# Minibinder replacements against a Bacillus group-specific protein

Target, the group-specific protein from Bacillus (possibly one domain of it): MYPTFQYFLKSYCTLSIQEEEITDVMTEFAEQEDQETIANLQHELVHMQKENSWEDGCLLAAKQGNRIWSLEETREHIETFLHVLQNKKA

Starting minibinder, 94 residues: MAPPKKYARFQIRMGRKAIRRIEEAYGRLSEEGQALVADAYYRVVERMKEGVRELEESGLKEELFFPMEERFVELRKVYEVISRLVKEEERARA

Predicted structure:
């Protein structure tokens, strides 16, 4: 579940050693990946938001992104990611 | 799913940034603090420098992307230890 988010966490988020860079990391993802991949991620994160599945996001961040996020931090990051992706309007 | 070709340039940029950040943090430590983490610090810094160099010299080959991710994970763990120690030392001096 959430395969594109797992890919984002593993391949992009792991490259940042500072949490304040996470928005920039999502921006880089949106600049580098093709429209299909961006849309897949956006749909996955919208689904997570609709279902309030923040525990799933937290577990994936730990397993794939090697990051310890609280549930509140997870919600805040995912909402920020959605903001970046939705404002990109591919 | 495979990262795009320009992903290697992103890895290089982030690797160099990570080296700068951990070197800055290490430099803020006292001599005692540095001694506590020196072996781990030099190991992760040299591994990242090697990874960046290898990626650049290979012409940005995709087979090097996964080993770079491992180097970031290791460097981040040491960076977090150093950053926490810096905060503790700075609080003790305040």
């Amino acid at each position: 579940m959430y395969p594109t988010f797992q890919y984002f966490l593993k391949s992009y988020c792991t490259l940042s050693i500072q949490e304040e860079e996470i928005t920039d990391v999502m921006t880089e993802f949106a600049e580098q990946e093709d429209q299909e991949t961006i849309a897949n991620l956006q749909h996955e994160l919208v689904h997570m938001q609709k279902e309030n599945s923040w525990e799933d996001g937290c577990l994936l961040a730990a397993k794939q992104g090697n990051r310890i996020w609280s549930l509140e931090e997870t919600r805040e990051h995912i909402e920020t990611f959605l903001h970046v992706l939705q404002n990109k309007k591919a | 799913m495979a990262p795009p070709k320009k992903y290697a340039r992103f890895q290089i940029r982030m690797g160099r940034k990570a080296i700068r950040r951990i070197e800055e943090a290490y430099g803020r430590l006292s001599e005692e603090g540095q001694a506590l983490v020196a072996d781990a610090y030099y190991r992760v810094v040299e591994r990242m420098k090697e990874g960046v160099r290898e990626l650049e010299e290979s012409g940005l080959k995709e087979e090097l992307f996964f080993p770079m991710e491992e180097r970031f994970v290791e460097l981040r763990k040491v960076y977090e230890v150093i950053s926490r120690l810096v905060k503790e030392e700075e609080r003790a001096r305040a």

The target site combined a helical stretch bearing Tyr12 and Leu15 with a loop bearing Ile17 and Gln18, bordered by Lys10 and several acidic residues. The binder faced it with helix 1, helix 3 and its N-terminus. All structures here, like every gain, loss or tie, were computed rather than measured. Each trial altered the best design so far, the incumbent, and was compared with it.

## Trial 1: R21K and Y79N

With R21K and Y79N, predicted affinity fell below that of the starting design. Binder Arg21 (helix 1) and Tyr79 (helix 3) had both hydrogen-bonded to target Gln18. Lys21 still touched that residue, Asn79 reached only target Ile17, and both bonds disappeared.

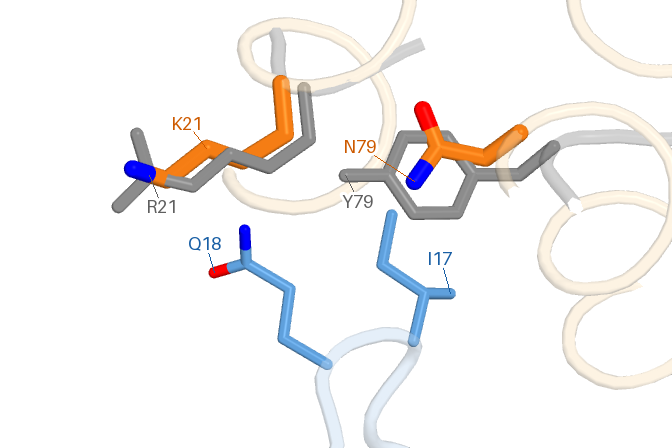
R21K and Y79N beside target Ile17 and Gln18, with old side chains gray, new ones orange and target residues blue. Throughout, dashed lines are the polar contacts of just the one model drawn; the description keeps to bonds found in a majority of the models.

## Trial 2: K6R and F72V

Computed affinity after K6R and F72V was reduced. In helix 1, Arg6 only grazed target Gln32, where lysine had packed, while Val72 in helix 3 kept phenylalanine's contact with target Leu15. Binder Lys17 also lost its salt bridge to target Glu21.

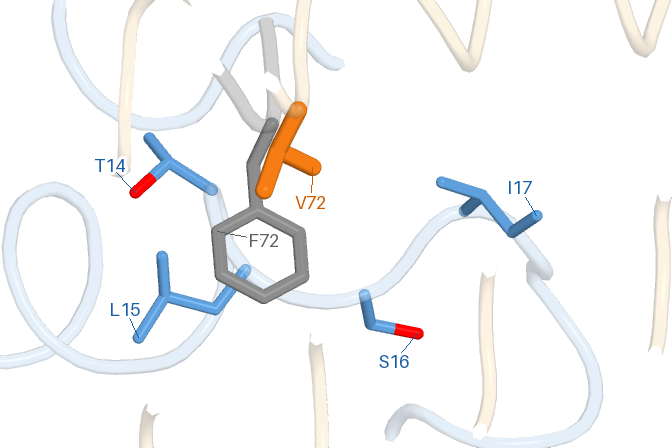
F72V near target Thr14, Leu15, Ser16 and Ile17.

## Trial 3: Y7A and K17R

In the Y7A and K17R variant, the binder's modelled hold was weaker. In helix 1, Tyr7 had nestled against target Ser11, Tyr12 and Leu15 and hydrogen-bonded to the Ser11 backbone, while Lys17 had paired with target Glu21. The variant could not be placed reliably. Arginine preserved the charge and alanine removed the ring, but their effects were not separated.

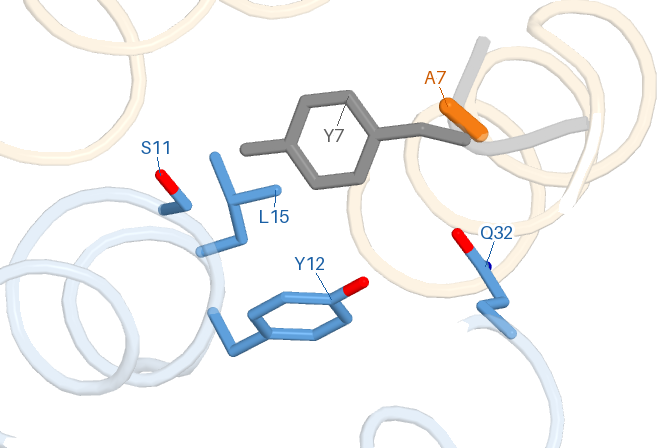
Y7A among target Ser11, Tyr12, Leu15 and Gln32.

## Trial 4: Y7L, Q11M and Y79F

Swapping in Y7L, Q11M and Y79F left predicted binding about the same, so the incumbent stayed. Of tyrosine's partners, Leu7 retained only target Tyr12. Met11 lay against target Leu15 as glutamine had, and Phe79 kept its packing without the hydrogen bond to target Gln18. A new backbone hydrogen bond from binder Ala2 to target Glu33 may have offset the losses.

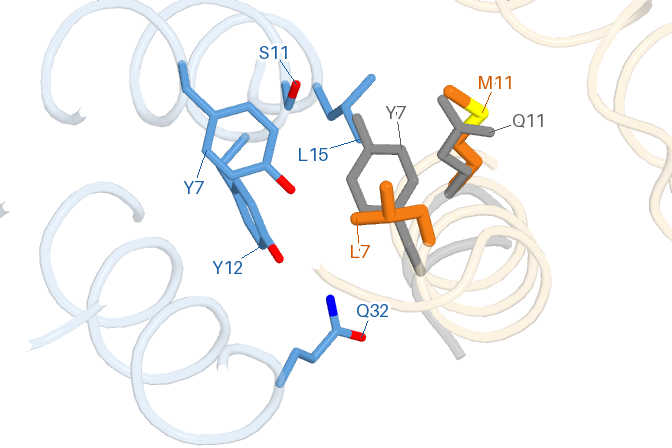
Y7L and Q11M beside target Ser11, Tyr12 and Leu15.

## Trial 5: Y7S

Versus the incumbent, the Y7S variant was predicted to be a far weaker binder. No dependable complex emerged. Serine has a hydroxyl but was presumably too short to reach the target's Ser11 backbone or cover its Tyr12 and Leu15 as tyrosine had.

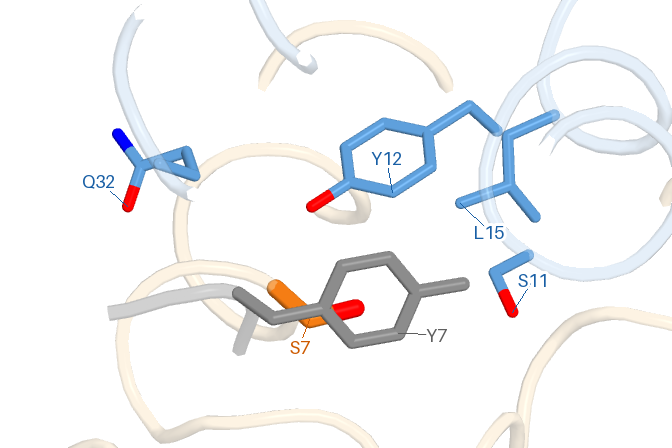
Y7S facing target Ser11, Tyr12 and Leu15.

## Trial 6: A18I

Introducing A18I produced no real shift in computed binding, and it was not retained. Like alanine, Ile18 in helix 1 rested on target Ile17. Binder Ala2 gained contacts with target Gln32 and Glu33, but binder Arg21 let go of target Gln18, and Lys17 stopped packing against target Glu21, suggesting an even trade.

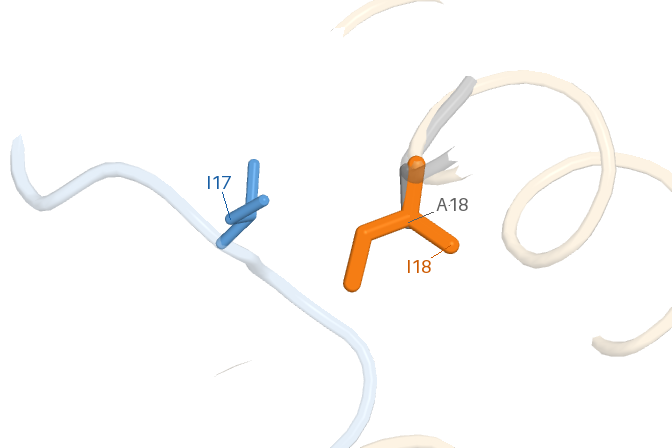
A18I next to target Ile17.

## Trial 7: K6Q, Y7N and F72L

With K6Q, Y7N and F72L, predicted affinity dropped far below the incumbent's. The original side chains had together covered target Gln32, Ser11, Tyr12 and Leu15. The variant's placement was too uncertain to show which contacts survived.

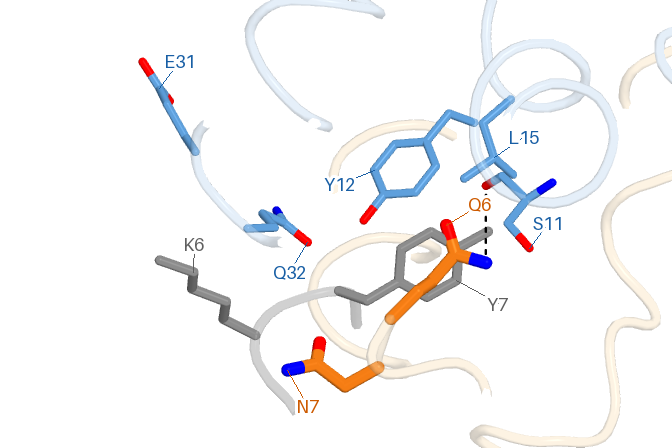
Y7N and K6Q near target Ser11, Tyr12, Leu15, Glu31 and Gln32.

## Trial 8: Y7N

Expected affinity after Y7N alone was reduced, again without a trustworthy bound structure. Small, polar asparagine probably could not replace the ring against target Tyr12 and Leu15. The decline was milder than in trial 7, implying that K6Q, F72L or both had added to that loss.

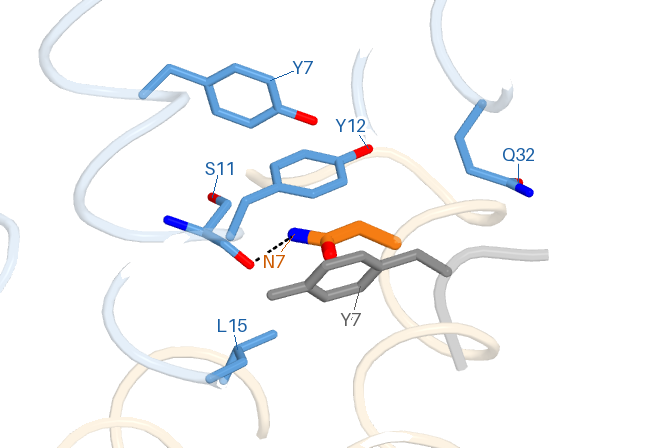
Y7N beside target Ser11, Tyr12 and Leu15.

## Trial 9: A18L

In the A18L variant, the binder's predicted hold was weaker. Alanine had sat against target Ile17, but the new complex was too uncertain to interpret. Since equally large isoleucine was tolerated, leucine's shape may have mattered more than its bulk.

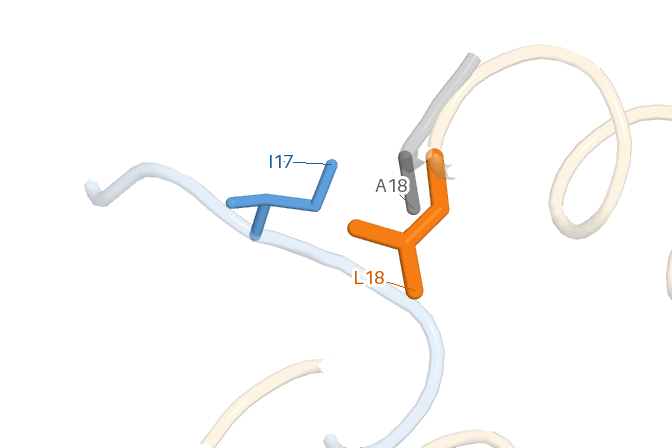
A18L next to target Ile17.

## Trial 10: M1S

Swapping in M1S gave a far stronger predicted binder, which became the incumbent. In the binder's N-terminal loop, Met1 had leaned on the target's Tyr7. Ser1 instead made a backbone hydrogen bond to target Glu33, as did binder Ala2, which also packed against target Gln32. Removing the long nonpolar side chain may have freed the terminus to settle there. Similar Ala2 contacts had appeared in trial 6 without a net gain, so they may be only part of the explanation.

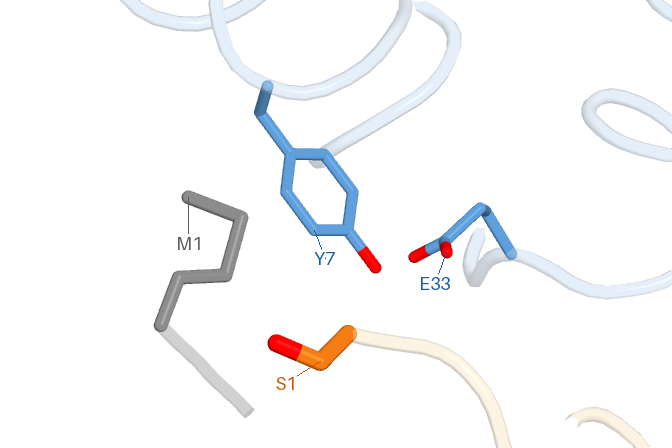
M1S with target Tyr7 and Glu33, the old binder superimposed on the new pose.

## Trial 11: Q11L and K77Q

Versus the new incumbent, the Q11L and K77Q variant was predicted to bind far more weakly. Binder Gln11 had packed against target Leu15, while Lys77 in helix 3 only brushed target Asn66. No reliable arrangement was found, and those modest contacts did not explain so large a loss.

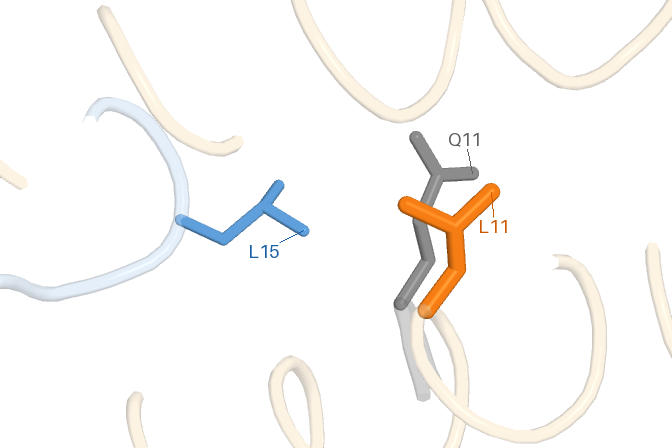
Q11L beside target Leu15.

## Trial 12: Y79R

Introducing Y79R brought a decline in modelled binding. Arg79 formed a salt bridge with target Glu21 and still touched Gln18, but gave up tyrosine's hydrogen bond there and its packing against target Ile17. The binder shifted, and its Ser1 and Ala2 lost their contacts with target Gln32 and Glu33. New polar contacts through binder Ala2 and Lys6 apparently did not compensate.

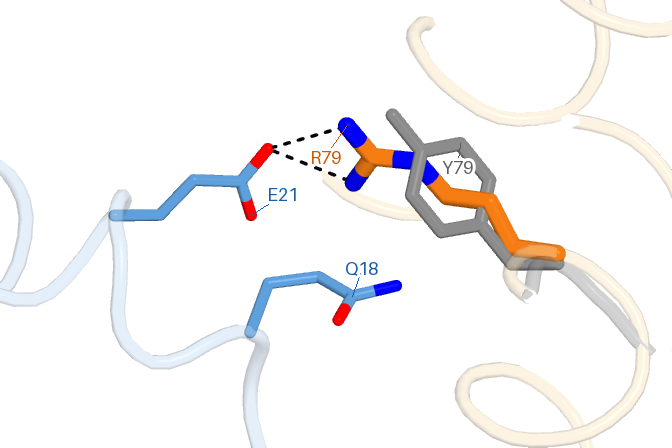
Y79R with target Gln18 and Glu21, the old binder superimposed on the new pose.

## Trial 13: L75I and R76T

With L75I and R76T in helix 3, computed affinity was greatly diminished. Binder Arg76 had formed a salt bridge with target Glu19 and a hydrogen bond to the Asn66 backbone, while lying against target Ile17 and the like-charged Arg67. Thr76 kept only the Ile17 contact, and Ile75 scarcely reached that residue, where leucine had packed. Losing arginine's reach was a plausible cause, though neither replacement was tested alone.

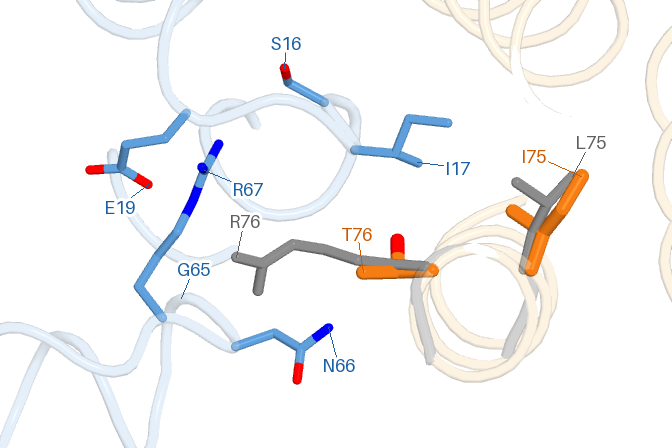
R76T and L75I near target Ile17, Glu19, Asn66 and Arg67.

## Trial 14: Y79F

Predicted affinity after Y79F was essentially unchanged, and tyrosine stayed. Phe79 lost the hydrogen bond to target Gln18 but still covered both it and Ile17, suggesting that the ring mattered more than the hydroxyl.

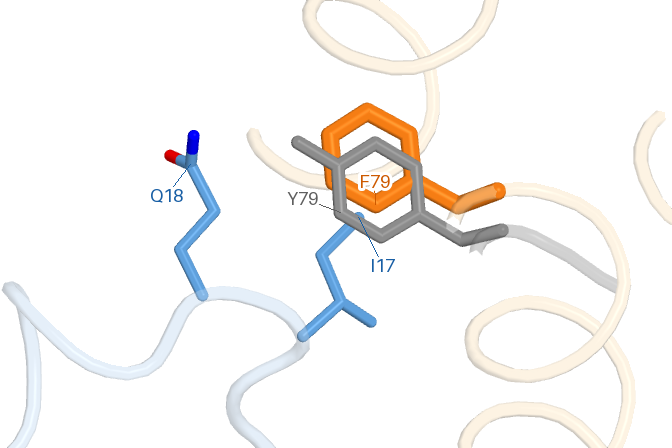
Y79F beside target Ile17 and Gln18.

## Trial 15: R13S, R21K and V73L

In the R13S, R21K and V73L variant, the computed hold was weaker. In helix 1, Ser13 lost arginine's salt bridge to target Glu28, and Lys21 lost the hydrogen bond to target Gln18. Leu73 in helix 3 packed against target Thr14 and Asn66, whereas valine had only skimmed Asn66, but this did not rescue the combination.

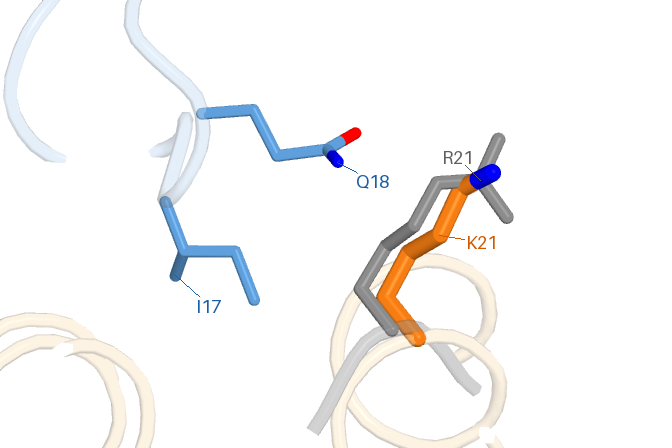
R21K near target Ile17 and Gln18.

## Trial 16: R21L and E69L

Swapping in R21L and E69L made a stronger predicted binder, and both were carried forward. Leu21 gave up the hydrogen bond to target Gln18 and rested on both Ile17 and Gln18. In helix 3, Leu69 exchanged a salt bridge with target Lys10 for packing against Lys10 and Thr14. Binder Ser1 added backbone hydrogen bonds to target Asp34 and Thr37. Exposed polar pairs compete with water, so burying nonpolar surface may have been worth more at one or both positions.

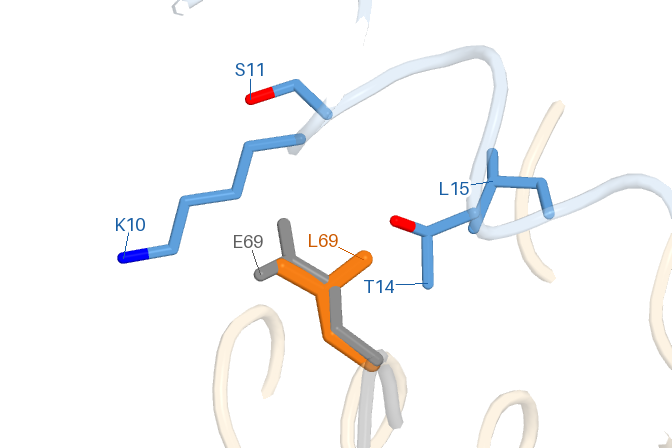
E69L among target Lys10, Ser11, Thr14 and Leu15.

## Trial 17: F72V

Versus the incumbent, the F72V variant was predicted to bind about equally well and was not adopted. Phe72 had touched target Thr14 and Leu15. Valine kept only Leu15, which binder Leu69 now also reached, perhaps making up for the missing ring.

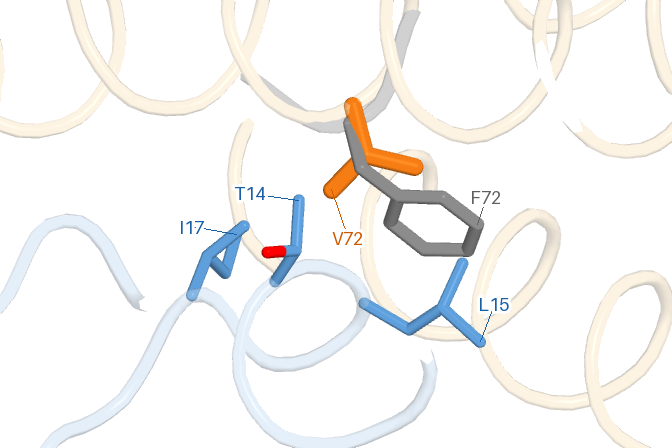
F72V beside target Thr14, Leu15 and Ile17.

## Trial 18: R13Y, F66E and E80Q

Introducing R13Y, F66E and E80Q improved computed binding, and all three entered the incumbent. In helix 3, Glu66 replaced phenylalanine's packing against target Lys10 with a salt bridge, while position 80 had no lasting target contact before or after. Tyr13 lost arginine's bridge to target Glu28 and found no stable partner, and binder Lys6 lost a hydrogen bond to the target's Glu31 backbone. The new charge pair may have helped, but its contribution was not isolated.

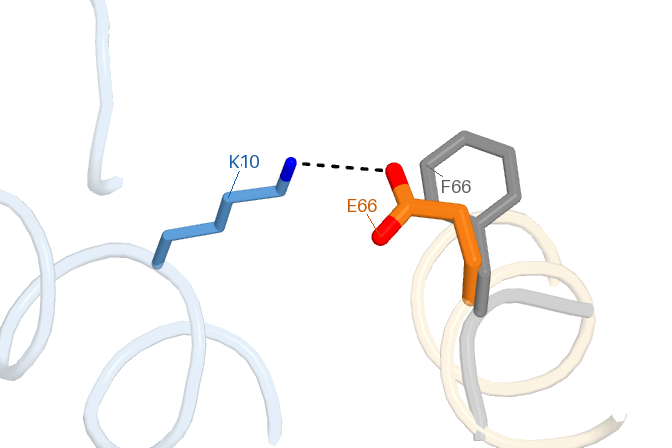
F66E next to target Lys10.

## Trial 19: A2S and V73A

With A2S and V73A, predicted affinity fell far below the incumbent's. Ser2 lost alanine's contacts with target Gln32 and Glu33, and binder Ser1 lost its bond to Glu33. Ala73 hardly reached target Asn66, where valine had packed, and binder Leu69 left target Thr14. Despite new hydrogen bonds from binder Lys6 and Arg76, both regions appeared looser, so either replacement could have been responsible.

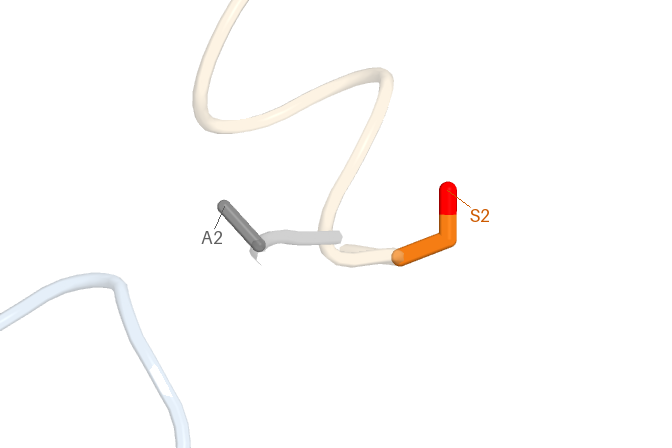
A2S, with the old binder superimposed on the new pose.

## The final design

The best design came from trial 18 and was predicted to bind far better than the start. It carried M1S, R13Y, R21L, F66E, E69L and E80Q.

Final sequence: SAPPKKYARFQIYMGRKAIRLIEEAYGRLSEEGQALVADAYYRVVERMKEGVRELEESGLKEELFEPMLERFVELRKVYQVISRLVKEEERARA

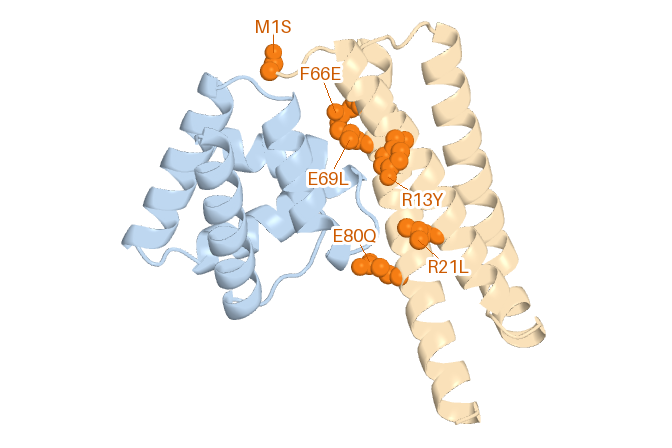
The final complex, with the target pale blue, the binder pale orange and side chains that differ from the start as orange spheres.

## What the target wanted from a binder

The predictions favored nonpolar cover for target Tyr12, Leu15 and Ile17. Binder Tyr7, Phe10 and Met14 supplied much of it around the first two, and Ala18, Leu21, Leu75 and Tyr79 surrounded the third. Position 7 suited a large side chain, with leucine tolerated in one combination. Position 79 suited an aromatic ring, position 18 accepted alanine or isoleucine, and position 72 accepted valine alongside Leu69.

Around that center, the favored design held binder Ser1 and Ala2 against target Glu33 and its neighbors, and set Glu66 and Leu69 beside target Lys10. It also kept the positive charges of binder Lys17 and Arg76 opposite target Glu21 and Glu19, respectively.

The predictions argued against methionine at binder position 1, small polar residues at 7, leucine at 18 and arginine at 79. The pairs Q11L with K77Q, L75I with R76T, and A2S with V73A each carried a large predicted cost that could not be assigned to either member.